# Shaping a minibinder for a Streptomyces UTRA domain protein

The target is a UTRA domain-containing protein from Streptomyces xanthochromogenes.

Target sequence: MVRMTKTRARGGLASLLKVPLHSPLSELLCVGYEGDSPHSLIRVSVPRDLAPINLQAEVPCWGSVETALAEVRPALADTQETVAARLPTRSEAATLRISTTLAVLAITRVLTDITVRVAEAAHLDLPGDRANALFTTHRTTPGRPAQR

Starting minibinder: DRLRHRLRLELGDVTVDVDIEIDPDGRVDVEISADRDPSRYLPVIRAVVRASLAHALRLFARNNRSVGFDSSLSLRLEGGRLVAEASAEPRPS

In silico complex, binder last:
């Protein structure tokens, strides 16, 4: 469930990618599903000269996108993540089929290659009920006995 | 071949910064700090850092076209400071 579009860099995204405003980008939008239920929204922005022709609209998941990009670009040297809790936008809530009052775990990733070029910027949104499962993996799960 | 992975975690008014370096030898160095007392969020910080480390190791493996890694993380408070120790071992293929 991946849609690829041609866009141009604006505002904060231009800053994250360290490119001039209106620079040509490829944007990949992926919605991850667990059964019929959406559980993640992933938006990947790549400078268009780094978006290889083998990126397909049929790439089904986040890991497949990373694998495809890794095959055609210089090795990565640095990754930066920021993780925060926030409320979703109306569009995000509609896509994830959640209430606008349900927090999401918002992740921003910036990948920089060994030539010091920003290779991609990604935004990931996880609904709060799915993010709770992530947090409870390393402590007591509400539906399971406490492990001491 | 070295991969530097930086994580910033924003939890209310607490910001936690994590710097992870993965050397070609497979050594993992983790430095972690918080700008305010992180104790109420320690289980959340541990969970997020563990997931972020696992992701960084997947990127490192793809970057080097190697097998995946099993990782371990110890995260604790000592004298009000976050202290992290991590290791990674190549997963048998």
């Amino acid at each position: 469930m991946v849609r690829m579009t041609k866009t141009r860099a604006r505002g904060g995204l231009a800053s994250l990618l360290k490119v001039p405003l209106h620079s040509p980008l490829s944007e990949l939008l992926c919605v991850g599903y667990e059964g019929d239920s959406p559980h993640s929204l992933i938006r990947v922005s790549v400078p268009r000269d780094l978006a290889p022709i083998n990126l397909q609209a049929e790439v089904p998941c986040w890991g497949s996108v990373e694998t495809a990009l890794a095959e055609v670009r210089p090795a990565l040297a640095d990754t930066q993540e920021t993780v925060a809790a926030r409320l979703p936008t109306r569009s995000e809530a509609a896509t994830l089929r959640i209430s606008t009052t349900l927090a999401v775990l918002a992740i921003t990733r910036v990948l920089t290659d060994i030539t010091v070029r920003v290779a991609e910027a990604a935004h990931l949104d996880l609904p709060g009920d799915r993010a709770n499962a992530l947090f409870t993996t390393h402590r007591t799960t509400p539906g399971r006995p406490a492990q001491r | 071949d070295r991969l530097r992975h930086r994580l910033r975690l924003e939890l209310g008014d607490v910001t936690v910064d994590v710097d992870i370096e993965i050397d070609p030898d497979g050594r993992v160095d983790v430095e972690i700090s918080a700008d305010r007392d992180p104790s109420r969020y320690l289980p959340v910080i541990r969970a997020v850092v563990r997931a972020s480390l696992a992701h960084a190791l997947r990127l490192f493996a793809r970057n080097n076209r190697s097998v995946g890694f099993d990782s371990s993380l110890s995260l604790r408070l000592e004298g009000g400071r976050l202290v992290a120790e991590a290791s990674a071992e190549p997963r048998p293929s």

All structures and effects on binding here are a prediction model's estimates, presumably reasonable but not measured.

## The binder's first strand and nearby helix

What happens when the binder takes His5→Tyr, Glu10→Val and His55→Tyr together?

Result: The variant is strongly disfavored by the calculation, so the starting design remains the reference, the best so far. Originally, His5 hydrogen-bonds to target Thr79 and Glu81, His55 to target Arg109, and the Glu10 backbone to target Val83. The variant cannot be placed reliably on the target, and no single swap can be blamed.

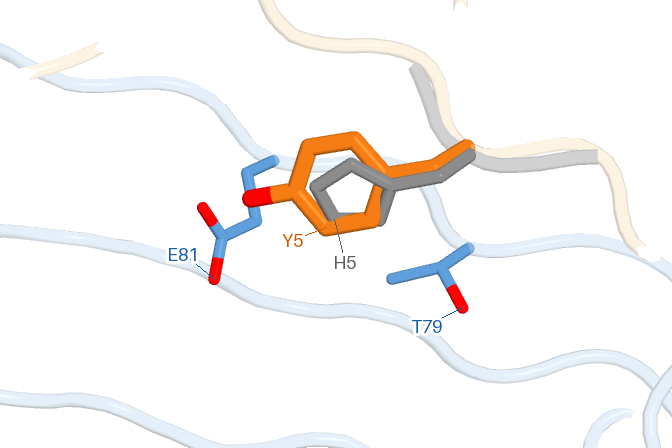
Binder His5→Tyr near Thr79 and Glu81, with the old side chain gray, the new one orange and target residues blue. Dashes in these pictures mark polar contacts in a single prediction; the text goes by what most predictions agree on, which may be fewer bonds.

How does Arg6→Ala fare alone?

Result: It comes out far behind in the prediction. Binder Arg6 forms a salt bridge with target Asp78, hydrogen-bonds to Gln80, and pairs its backbone with Thr79 and Glu81. Alanine has neither the charge nor the reach of arginine, which may be why no dependable binding arrangement emerges.

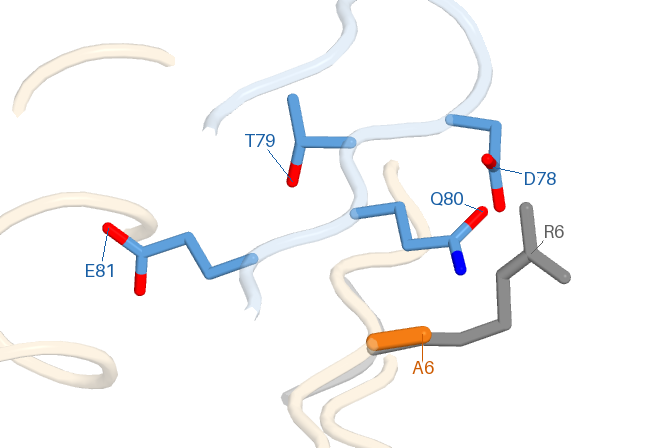
Arg6→Ala laid onto the earlier pose, beside target Asp78 through Glu81.

What about Arg4→Phe, Arg6→Asn and Glu10→Gln?

Result: This trio is far inferior by the score. In the reference, binder Arg4 lies against target Asp78, so the swaps remove two positive neighbors of that acid. That is a plausible cost, though the variant's placement is too uncertain to confirm it.

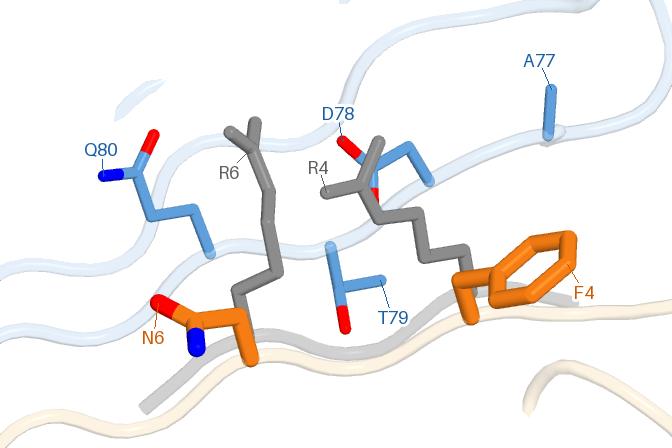
Arg6→Asn and Arg4→Phe beside target Ala77 through Gln80.

Does combining Arg2→Leu, Arg6→Ile and Arg46→Ala help?

Result: The combination is predicted to be strongly deleterious. Binder Arg2 only grazes target Leu76 and Ala77, and binder Arg46 has no stable contact. With no trustworthy complex to inspect, losing the Arg6 salt bridge is the natural suspect.

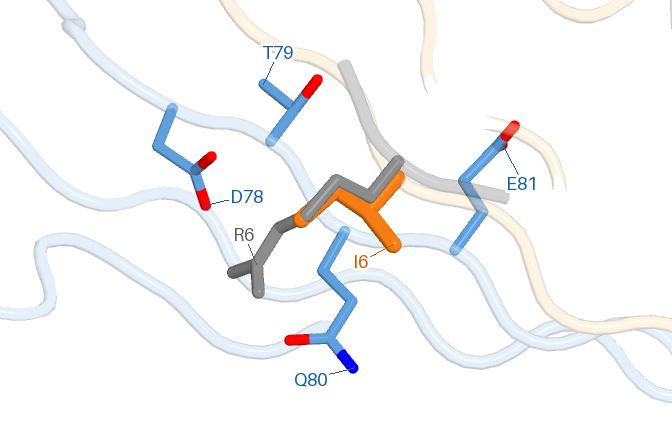
Arg6→Ile overlaid on the earlier pose, with target Asp78 through Glu81.

And Arg4→Thr, Arg6→Leu and Arg46→Lys?

Result: The calculation heavily disfavors them, and the starting design stays the reference. Lysine preserves the charge at position 46, but neither threonine nor leucine can offer one to target Asp78. The binder's position is again unresolved.

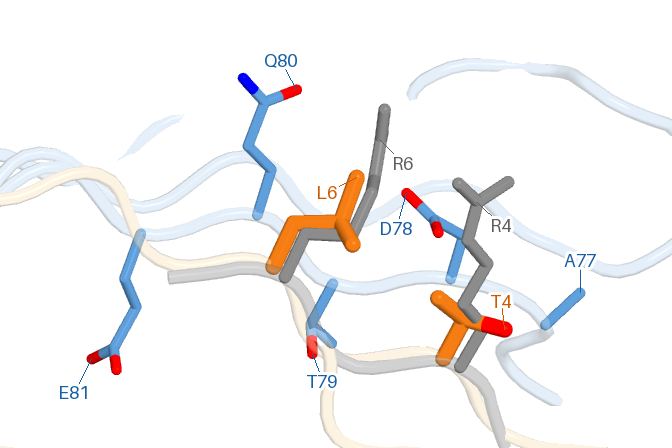
Arg6→Leu and Arg4→Thr laid onto the earlier pose, along target Ala77 through Glu81.

What does Leu9→Ile do?

Result: It comes out ahead in the prediction and joins the reference. Both side chains only brush target Val83, while binder Val48 trades its contact with target Phe135 for one with Val83. Isoleucine branches close to the backbone and suits strands, so the benefit may come from how the binder's own strand and helix settle together.

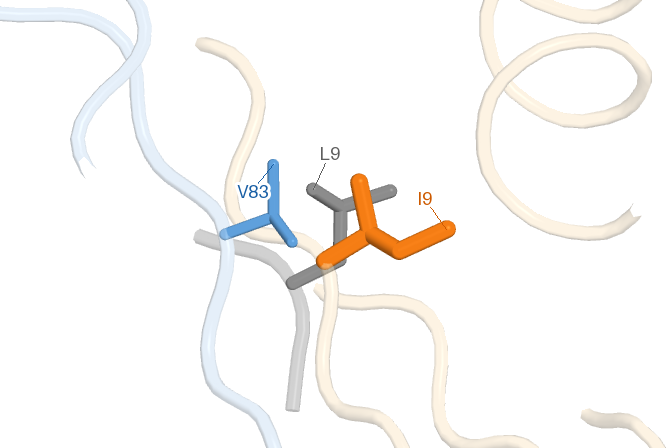
Leu9→Ile next to target Val83.

How does the new reference respond to Arg6→Gln?

Result: By the score, the variant is far inferior. Gln6 retains the backbone hydrogen bonds to target Thr79 and Glu81, but loses the Asp78 salt bridge and the Gln80 hydrogen bond. Strand pairing apparently cannot make up for them, even with binder His5 newly resting against target Thr79.

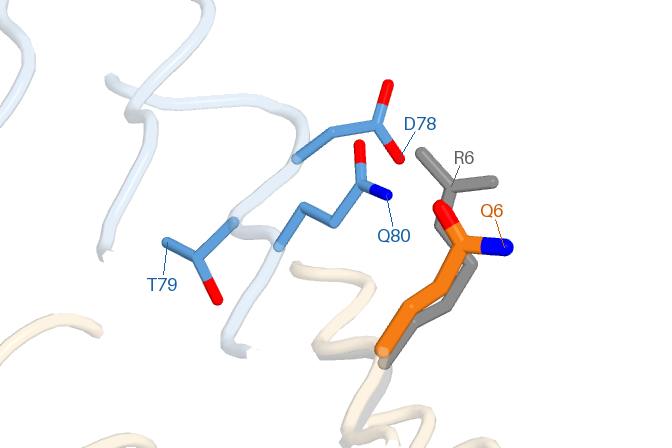
Arg6→Gln with target Asp78, Thr79 and Gln80.

## The helix face and the strand beside it

What comes of Val44→Glu in the binder's helix?

Result: The swap is favored by the calculation and is kept. Val44 sits against target Leu134, whereas Glu44 meets Phe135. No new salt bridge appears, and the contacts alone do not explain the gain.

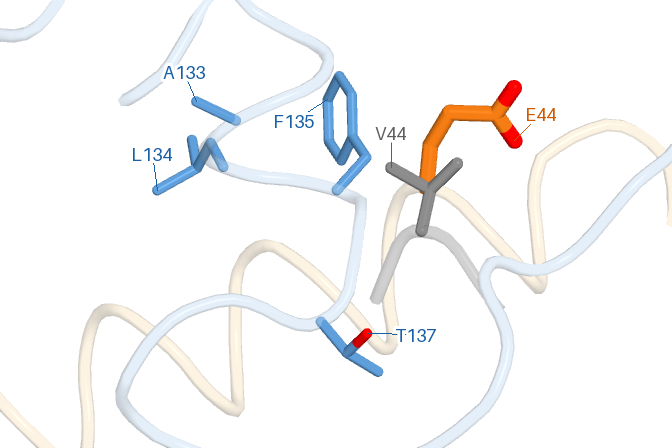
Val44→Glu near target Ala133, Leu134, Phe135 and Thr137.

What if Arg8→Ala, Glu44→Arg and Asn63→Arg arrive together?

Result: The variant falls far behind in the prediction. In the reference, binder Arg8 touches target Thr82, Glu44 touches target Phe135, and Asn63 nestles against target Ala75 and Leu76, hydrogen-bonding to the latter's backbone. Any of these could be disrupted, but the variant has no reliable placement to show which.

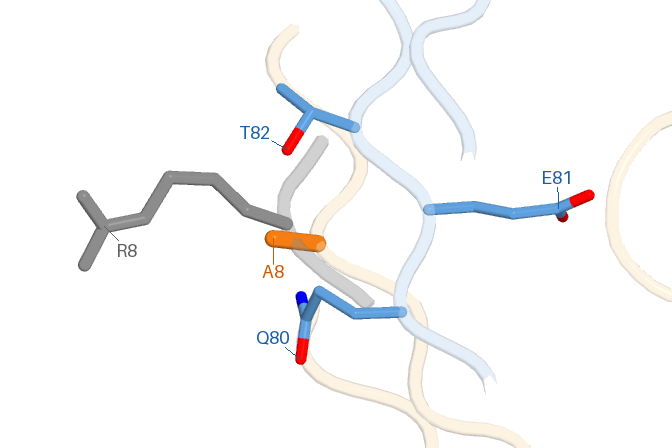
Arg8→Ala with target Gln80, Glu81 and Thr82.

Does Leu3→Ile make a difference?

Result: It is predicted to be highly deleterious. Binder Leu3 fits against target Leu76, Ala77 and Asp78, and with isoleucine no convincing complex forms. The two residues are the same size and similarly oily, which suggests that shape matters here.

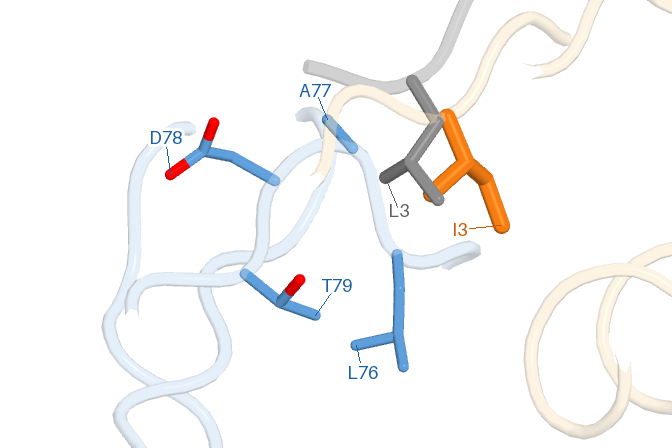
Leu3→Ile beside target Leu76 through Thr79.

How does Glu44→Trp compare?

Result: Tryptophan is strongly disfavored by the calculation, so Glu44 stays. The ring reaches target Leu134 as well as Phe135, and binder Arg6 gains packing against target Gln80. Added contact does not account for this outcome; the bulk or the lost negative charge may be the cost.

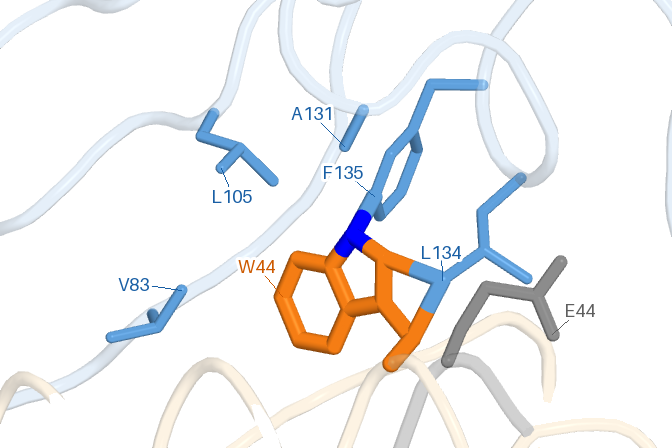
Glu44→Trp among target Val83, Leu105, Ala131, Leu134 and Phe135.

What follows from Asp1→Gly, Ala51→Glu and His55→Thr?

Result: This variant is superior by the score, and all three swaps enter the reference. Position 1 has no lasting target contact either way, and Glu51 gives up alanine's faint touch on target Leu134. Where His55 leans on target Arg109, Thr55 only skims Arg109 and Glu81.

Elsewhere, binder Leu59 gains contact with target Leu111, and binder Glu44 leaves target Phe135. A smaller residue at 55 might let the helix reseat, but the three contributions cannot be separated.

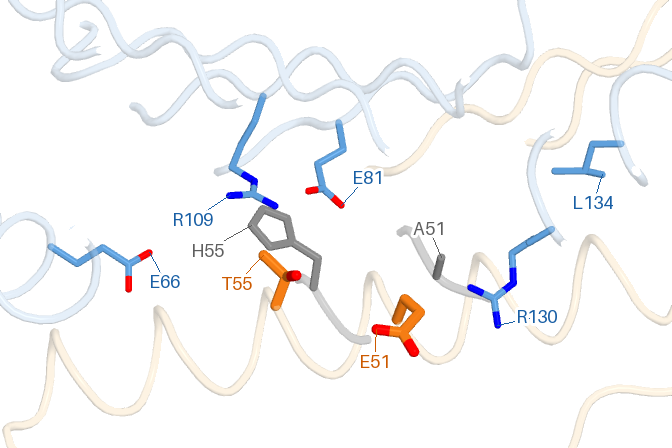
His55→Thr and Ala51→Glu with target Glu66, Glu81, Arg109, Arg130 and Leu134.

## The center and rim of the interface

What is the effect of Leu7→Tyr?

Result: The prediction puts it far behind the reference. Tyrosine touches target Glu81 and Val83 as leucine does, but binder Leu3 loses target Asp78 and binder Val48 loses target Val83. The larger ring may be nudging other parts of the interface apart.

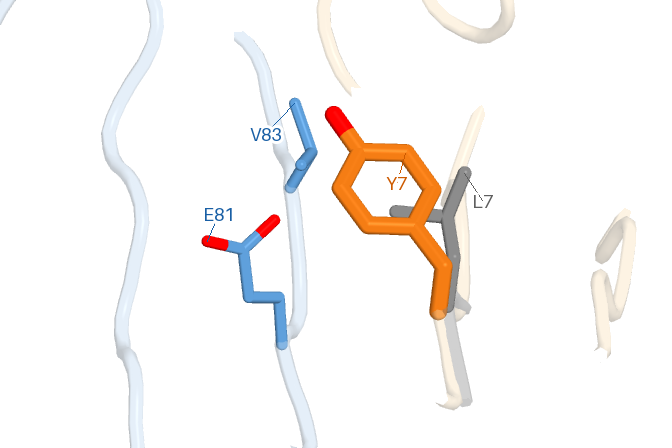
Leu7→Tyr beside target Glu81 and Val83.

Does Arg40→His, in a binder loop, change anything?

Result: It is predicted to be roughly neutral and is not kept. Arg40 scarcely reaches target Thr137, and histidine finds no consistent partner, so there seems little to lose.

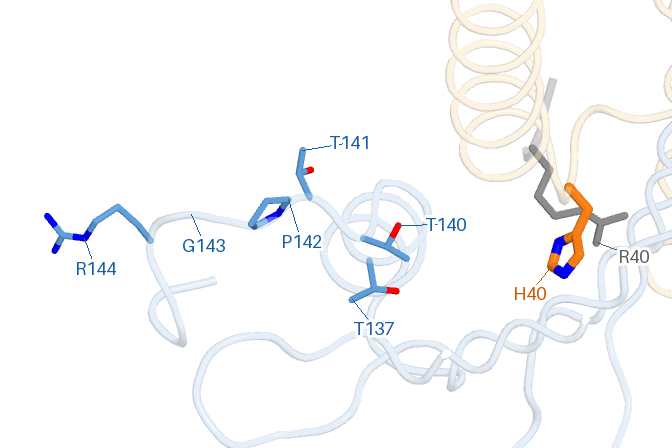
Arg40→His near target Thr137 and Thr140 through Arg144.

Where does Leu11→Arg land?

Result: It comes out about level in the prediction, leaving the reference unchanged. Binder Leu11, on the first strand, rests against target Leu134, while arginine makes no persistent contact. That hydrophobic touch appears dispensable.

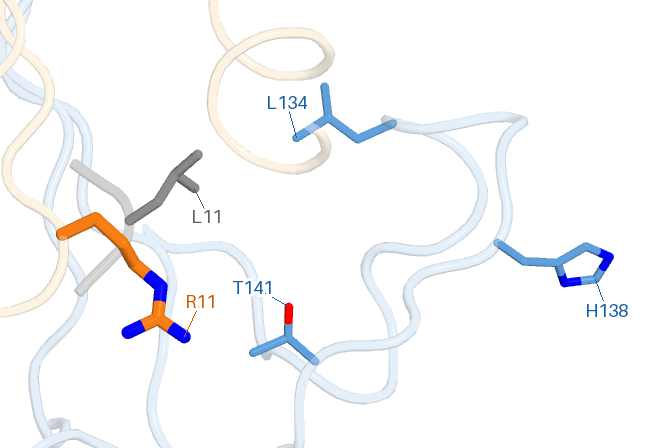
Leu11→Arg with target Leu134, His138 and Thr141.

How does the helix take Leu59→Arg?

Result: The calculation strongly disfavors the swap. Binder Leu59 sits against target Leu76, Thr79 and Leu111. Arginine keeps Leu76 and hydrogen-bonds to Thr79 but loses Leu111, and binder Leu3 comes away from target Leu76, Ala77 and Asp78. A long, charged side chain probably fits poorly in this largely nonpolar patch.

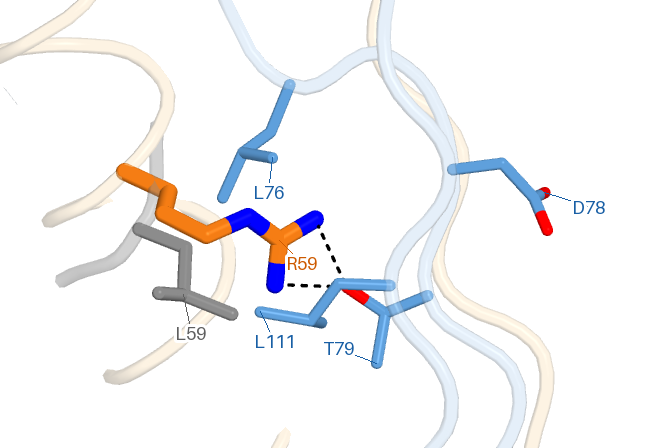
Leu59→Arg among target Leu76, Asp78, Thr79 and Leu111.

## The whole interface

The best design carries Asp1→Gly, Leu9→Ile, Val44→Glu, Ala51→Glu and His55→Thr. It comes out far ahead of the start in the prediction, with a confidently modelled interface.

Final sequence: GRLRHRLRIELGDVTVDVDIEIDPDGRVDVEISADRDPSRYLPEIRAVVRESLATALRLFARNNRSVGFDSSLSLRLEGGRLVAEASAEPRPS

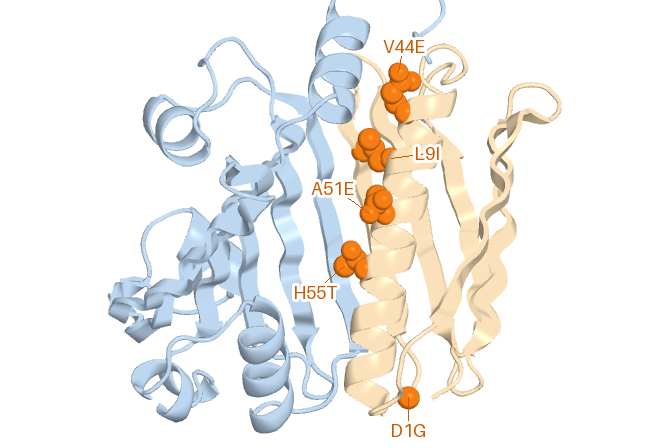
The final complex, with the target pale blue, the binder pale orange and side chains that differ from the start as orange spheres.

The predictions favor a binder that pairs a strand with the target's Ala77 to Val83, through the backbones of binder residues 4, 6, 8 and 10. On that strand they favor arginine at 6 for target Asp78 and Gln80, leucine at 3 and 7, and isoleucine at 9. Binder His5 and Ser52 hydrogen-bond to target Glu81, though neither is tested alone.

On the helix, they favor nonpolar Leu59 against target Leu76 and Leu111, and glutamate over valine or tryptophan at 44, which ends up against target Leu134. Binder Arg58 and Arg62 form modelled salt bridges with target Glu66, and binder Asn63 bonds to the target's Leu76 backbone, but their individual worth is unknown. Binder Gly1, Glu51 and Thr55 are supported only as a set, while positions 11 and 40 tolerate the swaps tried.

The predictions argue against replacing Arg6, shifting the branch point at 3, placing large aromatic rings at 7 or 44, and putting arginine at 59.